Biochemist: The target is MliC, the membrane-bound lysozyme inhibitor of c-type lysozyme, from Bacteroidota: MKTKLIFTSACLLLMSAMSYAQSVGGKKDKHGCLTSAGYTFSILKNDCVRLFEEKIKLDEVKPKKSYTSFAAVIFSDDQKKAEVFLPGLKSSLILARTGTKGKYAWKRGNLTLSDQNGYELKRGNALIYKAK

The starting nanobody, numbered sequentially, is: QVKLQESGGGLVQPGGSLRLSCASSVPISTFHAMGWYRQAPGKQRELVAGIGNDGGREYADSVKGRFTISRDDAKNTVFLQMNSLTTEDTAVYYCNAYFNLDGDFYYYWGQGTQVTVSS

Predicted structure:
């Protein structure tokens, strides 16, 4: 989206560049995603998405509250990358595929996404999110 | 557990109006966003109108100028006023709520209410 650049700061122009909120109602993030409608940016889609509309959602295994949170997963077309939207993070993580056909996993640091018996997300050895 | 209950659907002739309500079991100020989605037979569920806790609103192109979303925090209810209805508006209409709490994501769907536009 084209953002109008506005102003010098040299006098009472009174303006930081308010490029973020220019021409559309509701709040947008730095990628132009309308957060007031639940949009967040997907790296692999290079577009705004709503996580609750994604096909692959994983539920929190041991909820700490009366609600059950979720994580979402978007794969690259060749499935060599998995973009994971993990609660507690401001942006998604890209996990790289490892293993062989039938035993694929996607890893980054101590996070492992596997698809052996439905999708499971582990941090270290702890299962933190699982598909229904 | 959050529950969303839609009401106000029904059968209406083309050109008619309906008002949908979505009552929440918890204060709607809890939600970052609420919205109306619809799904016609053989089609994917699509956004119709959304409203954020910051007052931002969004409409699908096909309903702009005909539909109005609004909220009443005191009644814990979101409304969809639907005017100038056409047969293409026939669908099950779902209420949705989304919120982020301490970095965790949550969403809830209502069970849906049928809107049928036919002569």
């Amino acid at each position: 989206m084209k953002t109008k650049l506005i102003f010098t700061s040299a006098c009472l122009l009174l303006m930081s560049a308010m490029s973020y909120a220019q021409s559309v109602g509701g709040k947008k993030d730095k990628h132009g995603c309308l957060t007031s409608a639940g949009y967040t940016f997907s790296i692999l889609k290079n577009d705004c998405v709503r996580l609750f509309e994604e096909k692959i959602k994983l539920d929190e295994v041991k909820p700490k509250k009366s609600y059950t949170s979720f994580a979402a997963v978007i794969f690259s077309d060749d499935q060599k990358k998995a973009e994971v939207f993990l609660p507690g993070l401001k942006s998604s993580l890209i996990l790289a595929r490892t293993g062989t056909k039938g035993k694929y996993a996607w890893k980054r640091g101590n996070l492992t996404l596997s698809d052996q018996n439905g999708y499971e997300l582990k941090r270290g050895n702890a299962l933190i999110y699982k598909a229904k | 557990q959050v529950k969303l209950q839609e009401s106000g659907g029904g059968l209406v002739q083309p050109g008619g109006s309906l008002r949908l309500s979505c009552a929440s079991s918890v204060p709607i100020s809890t939600f970052h966003a609420m919205g109306w989605y619809r799904q016609a037979p053989g089609k994917q569920r699509e956004l119709v109108a959304g409203i954020g806790n910051d007052g931002g609103r969004e409409y699908a192109d096909s309903v702009k100028g005909r539909f109005t979303i609004s909220r009443d925090d005191a009644k814990n209810t979101v409304f969809l006023q639907m005017n100038s209805l056409t047969t293409e508006d026939t669908a099950v209409y779902y209420c949705n709520a989304y919120f982020n709490l301490d970095g965790d994501f949550y969403y809830y769907w209502g069970q849906g209410t049928q809107v049928t536009v036919s002569s």

Structural biologist: All structures and binding effects here are computed estimates that would need confirming by experiment.

Biochemist: The first variant has D102→Y, Y107→H and Y108→R in CDR3. It binds about as well as the starting design, our template: true or false?

Structural biologist: False; predicted binding is far worse, with no reliable pose. In the template, D102 forms a salt bridge with target K65, and Y107 rests against target F52, K57 and F70. Losing the acid and adding positive charge near a lysine-bearing surface could both hurt.

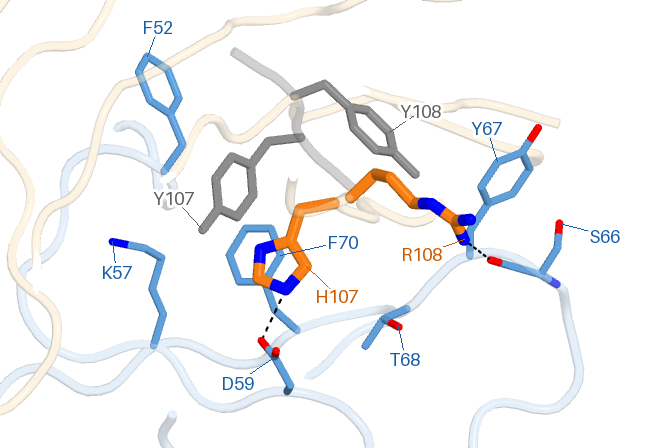
Y107→H and Y108→R near target F52, K57, Y67 and F70, with old side chains gray, new ones orange and target residues blue. The close-ups each come from a single predicted structure, whose polar contacts are dashed; only those that persist from model to model count as bonds in the text.

Biochemist: Should I expect H32→Q in CDR1, with Y108→F, to change binding?

Structural biologist: Yes, for the better, the prediction says. H32 only grazes target S36, whereas Q32 hydrogen-bonds to the target's T35 backbone. F108 settles against target Y67, which Y108 hardly reaches. The pose shifts, and binder D104 leaves target P87. Either replacement could be responsible; both enter the template.

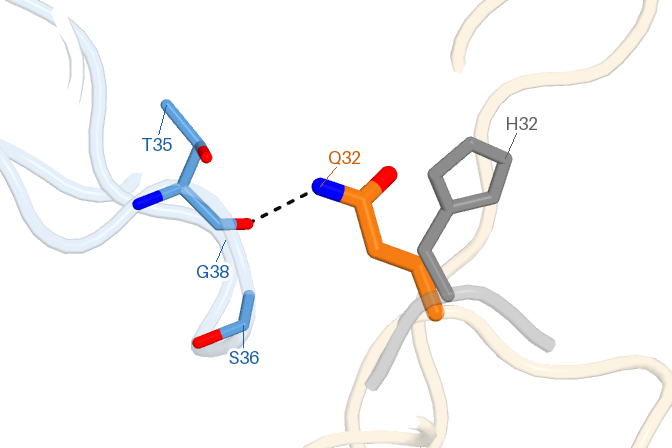
H32→Q beside target T35, S36 and G38.

Biochemist: What is the impact of Y98→F, D104→Q and F108→Y, all in CDR3?

Structural biologist: Predicted strength drops sharply, and no dependable pose emerges. The template's Y98 lies against target G38 and F52, while D104 pairs with target K65. Neutral glutamine cannot make that salt bridge, though the other replacements may contribute.

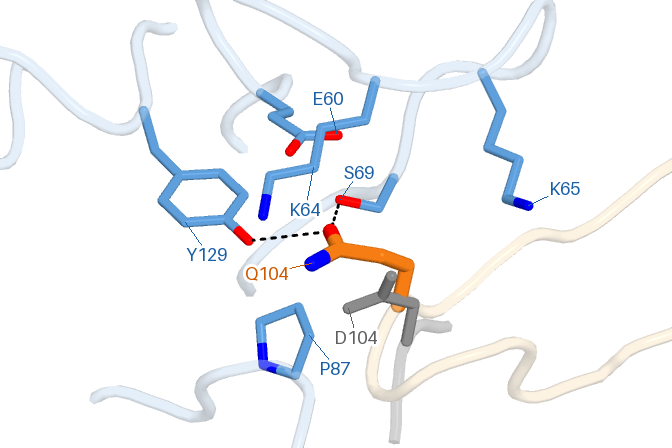
D104→Q near target K65, S69 and P87.

Biochemist: After just Y98→F and F108→Y, does the nanobody bind more or less avidly?

Structural biologist: Less avidly, in the model. F98 keeps its contacts with target G38 and F52, but the pose shifts and Y108 only brushes target Y67. The previous variant differs only by D104→Q and fares far worse than the template, suggesting that the aspartate matters.

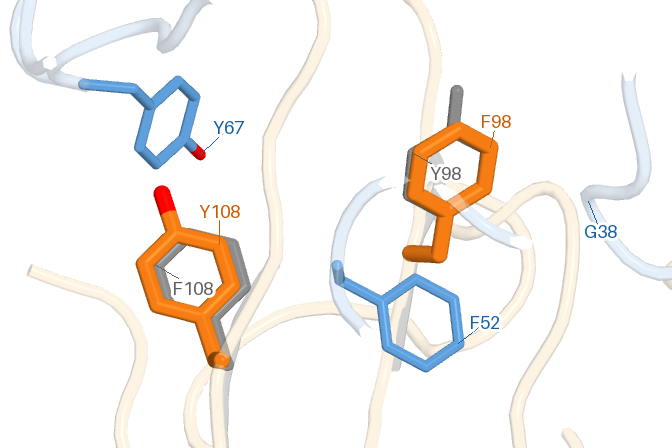
Y98→F and F108→Y with target G38, F52 and Y67.

Biochemist: A variant with E58→Q in CDR2 and G103→T in CDR3 matches the template. True or false?

Structural biologist: False; it is predicted to bind far worse, and its placement is uncertain. E58 hydrogen-bonds to target Y39 and pairs with target R50, while G103 makes a backbone hydrogen bond with target G88. Removing the charge may cost the salt bridge, or branched threonine may strain the loop.

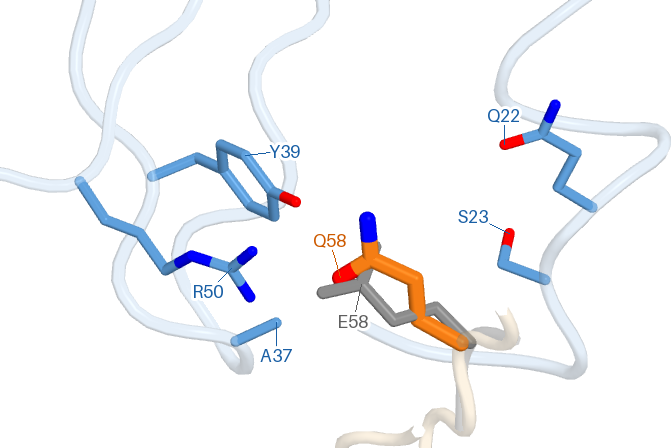
E58→Q near target Y39 and R50, with the variant laid onto the earlier design's pose.

Biochemist: Would G56→S in CDR2, with D104→Q and F108→Y, leave binding intact?

Structural biologist: No, the computed loss is large, without a trustworthy pose. G56 merely skims target V24 and G25. Once more, binder D104 gives up the charge that pairs with target K65, a plausible cause that this combination cannot isolate.

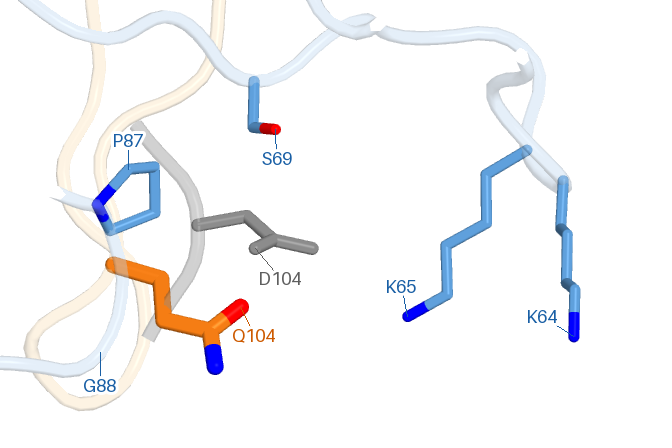
D104→Q near target K65, S69, P87 and G88.

Biochemist: How do N100→Q, G103→D and Y106→G in CDR3 affect binding strength?

Structural biologist: Predicted strength increases, in a different pose. N100 has no stable partner, but the longer Q100 reaches target G38 and hydrogen-bonds to the Y39 backbone. D103 keeps the backbone bond to target G88, nestles against G88 through K90, and forms a salt bridge with K90. G106 largely surrenders the tyrosine's packing on target Y67 through S69, perhaps letting the loop resettle. All three join the template, sharing the credit.

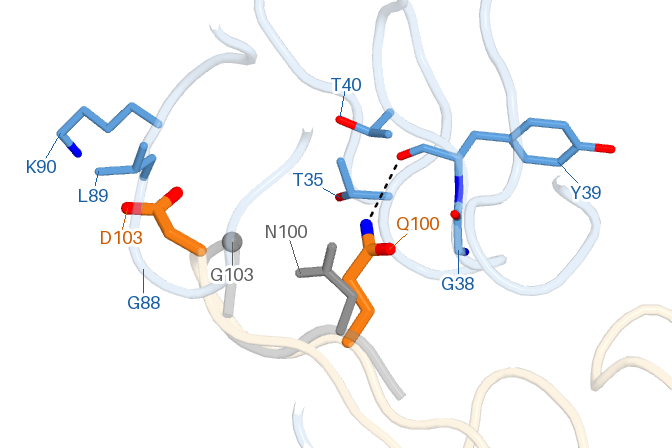
G103→D and N100→Q with target G38, Y39, G88 and K90, the old binder laid onto the new pose.

Biochemist: With F108→Y alone, is binding more or less avid?

Structural biologist: Apparently neither; predicted binding is about the same. In this pose, either ring lies against target S66 and Y67, so the hydroxyl seems to add little. The template keeps phenylalanine.

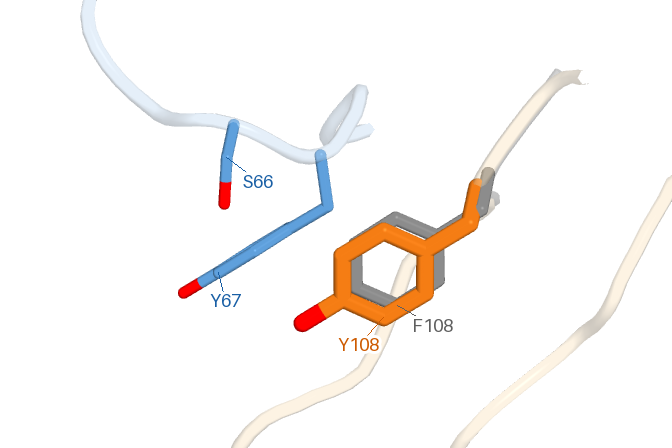
F108→Y beside target S66 and Y67.

Biochemist: The G106→T variant and the template bind about equally. True or false?

Structural biologist: False; the variant is modelled as far worse, with no settled pose. G106 lightly touches target Y67, T68 and F70. Tyrosine fits in the earlier pose, but this one may need glycine's small size or backbone freedom.

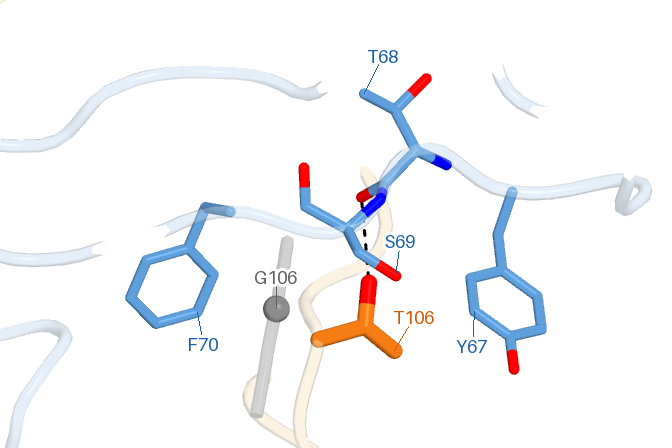
G106→T near target Y67, T68, S69 and F70.

Biochemist: Should I expect N53→G in CDR2, with Q100→R and F105→E, to change binding?

Structural biologist: Yes, much for the worse, with no credible pose predicted. N53 and Q100 hydrogen-bond to the target backbone at S36 and Y39, respectively. F105 sits among target L51, F70, F85, L86 and P87. Burying a carboxylate in that hydrophobic pocket should be costly, although all three replacements disturb contacts.

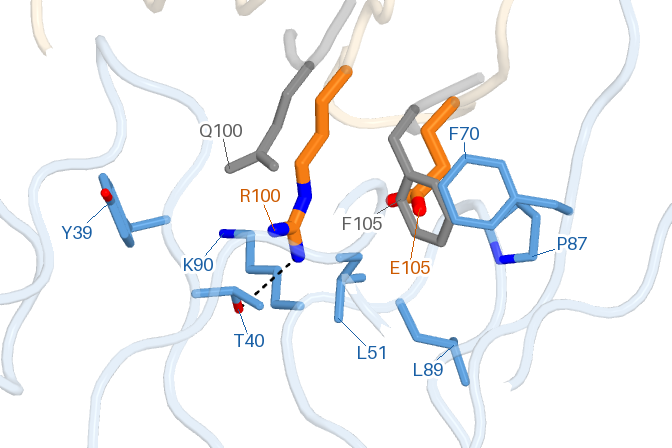
F105→E and Q100→R near target Y39, L51, F70 and P87.

Biochemist: What is the effect of D54→N in CDR2, together with F105→H and Y107→R?

Structural biologist: Computed binding strength falls steeply. N54 loses the aspartate's salt bridge with target R50. H105 hydrogen-bonds to the target's F70 backbone but no longer packs against F85 or L86. R107 gains a salt bridge with target D59, yet abandons F52 and approaches the like-charged K57. Other contacts rearrange too. The new polar bonds apparently cannot repay the combined losses.

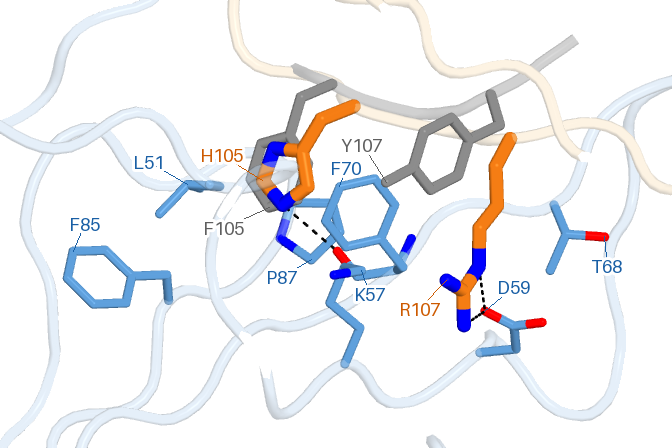
F105→H and Y107→R among target L51, K57, D59, F70 and F85.

Biochemist: After G106→Q, does it bind more or less avidly?

Structural biologist: Far less avidly, by prediction, and no convincing pose appears. Glutamine lacks threonine's branching near the backbone yet fares similarly, strengthening the inference that this pose needs glycine beside target Y67, T68 and F70.

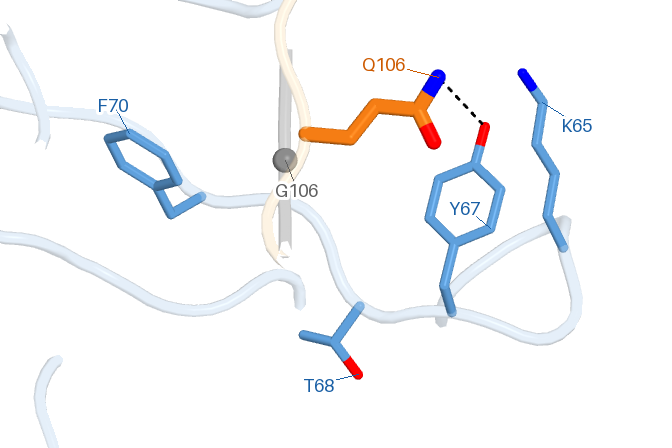
G106→Q near target K65, Y67, T68 and F70.

Biochemist: A33→R in CDR1 leaves binding about equal. True or false?

Structural biologist: False; the variant is predicted to bind better and becomes the template. Both alanine and arginine contact target F52. Arginine might cover more of the ring or make a cation–π interaction, but the contacts alone do not explain the gain.

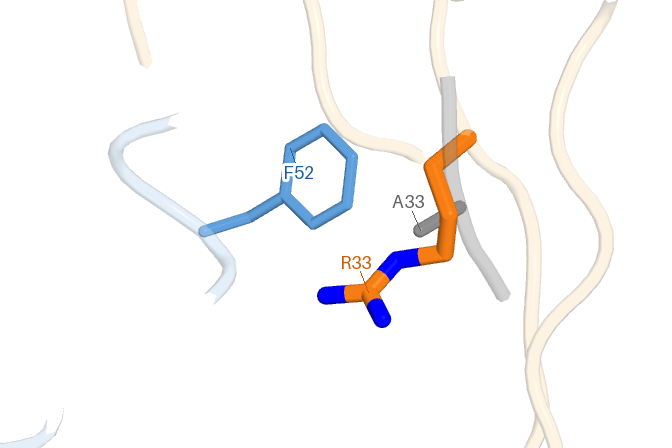
A33→R beside target F52.

Biochemist: Will R33→V with D103→Y leave binding intact?

Structural biologist: No, modelled binding becomes far worse. V33 still touches target F52, and Y103 retains the backbone bond and packing around target G88 through K90. However, the K90 salt bridge disappears, as does the one between binder D54 and target R50. Those losses may matter, as may removing the arginine.

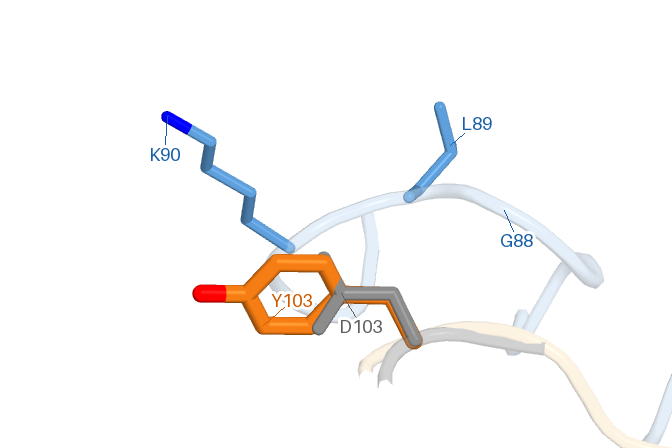
D103→Y beside target G88, L89 and K90.

Biochemist: What do G56→S and Y98→V do to binding strength?

Structural biologist: It decreases in the prediction. S56 gains a hydrogen bond to target R50, where glycine has no lasting contact. But Y98 spans target F52 and F70, and the smaller valine reaches only F52. Binder Q100 also loses its contacts, and Y107 moves from target F52 toward D59 and T68. The large ring may help organize CDR3.

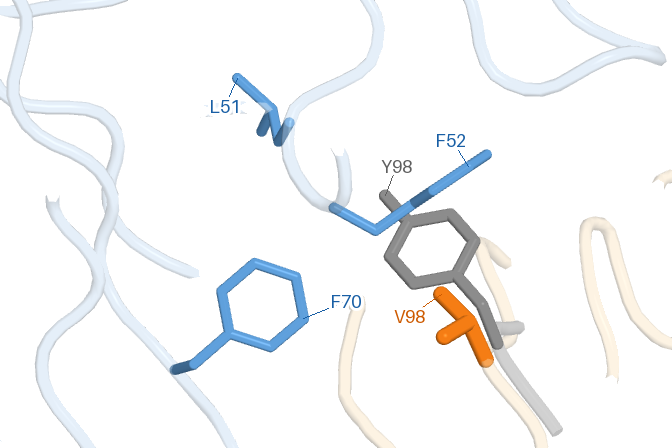
Y98→V near target L51, F52 and F70.

Biochemist: After Q100→Y, is binding more or less avid?

Structural biologist: Less avid, the model suggests. Tyrosine keeps contact with target G38 and adds packing and a hydrogen bond at T40, but loses glutamine's bond to the Y39 backbone. That particular bond seems more valuable than the added bulk.

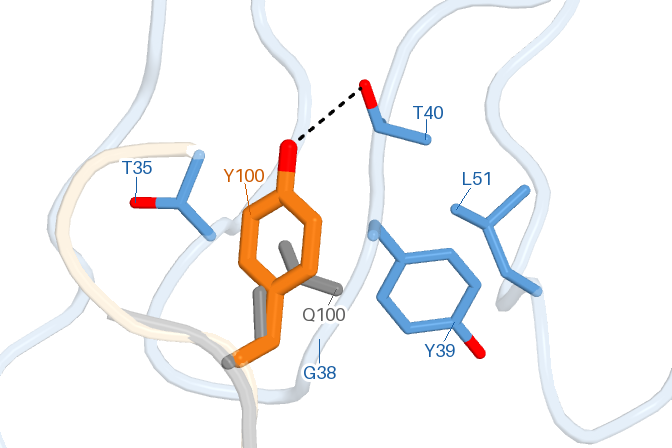
Q100→Y near target G38, Y39 and T40.

Biochemist: The Q100→L variant binds about as well as the template. True or false?

Structural biologist: False; it is expected to bind worse. Leucine lies against target T35 and G38 but has no polar group for the Y39 backbone, and binder Y107 loses contact with target F52. Like tyrosine, it points to the value of glutamine's hydrogen bond.

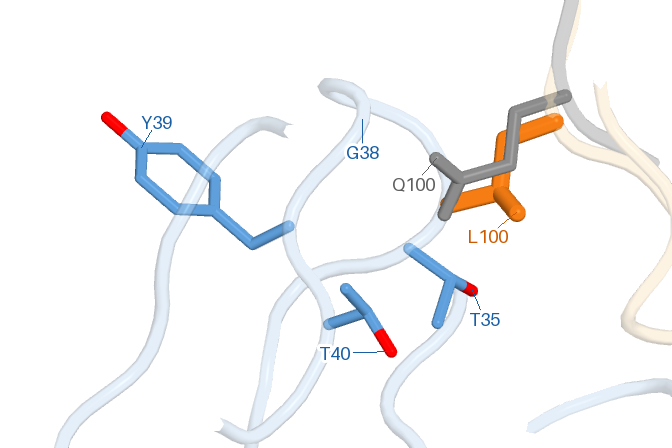
Q100→L near target T35, G38 and Y39.

Biochemist: Which design comes out best overall?

Structural biologist: The template carrying H32→Q, A33→R, N100→Q, G103→D, Y106→G and Y108→F. Its interface is modelled with confidence, and its predicted binding is far better than the starting design's: QVKLQESGGGLVQPGGSLRLSCASSVPISTFQRMGWYRQAPGKQRELVAGIGNDGGREYADSVKGRFTISRDDAKNTVFLQMNSLTTEDTAVYYCNAYFQLDDDFGYFWGQGTQVTVSS

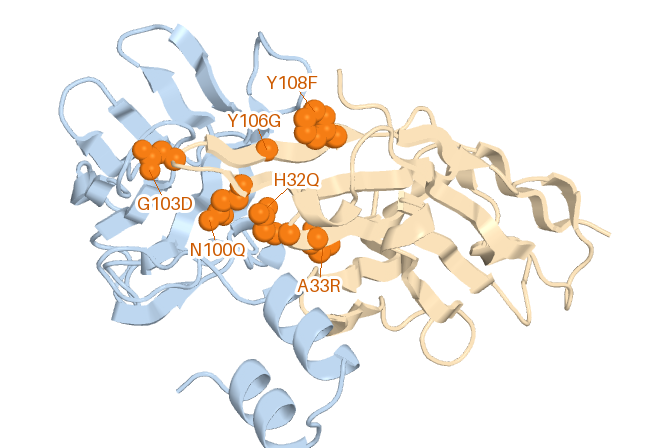
The final complex, with the target pale blue, the binder pale orange and side chains that differ from the start as orange spheres.

Biochemist: So what does this target want from a binder?

Structural biologist: The predictions favor an aromatic core: binder F105 in the hydrophobic pocket around target L51, F70 and F85, with Y98 and Y107 across target F52 and F70. Phenylalanine or tyrosine serves at binder position 108, against target Y67. Around that core, they favor binder aspartates at 54, 103 and 104, facing target R50, K90 and K65, respectively, though most of this evidence comes from combined replacements.

Single replacements give clearer support for binder R33 against target F52, Q100 bonding to the target's Y39 backbone, and glycine at 106. The predictions discourage adding a side chain at 106 in this pose, or trading Q100's amide for bulk. More tentatively, they argue against neutralizing the aspartates, shrinking Y98, or putting charged or strongly polar residues at 105 and 107.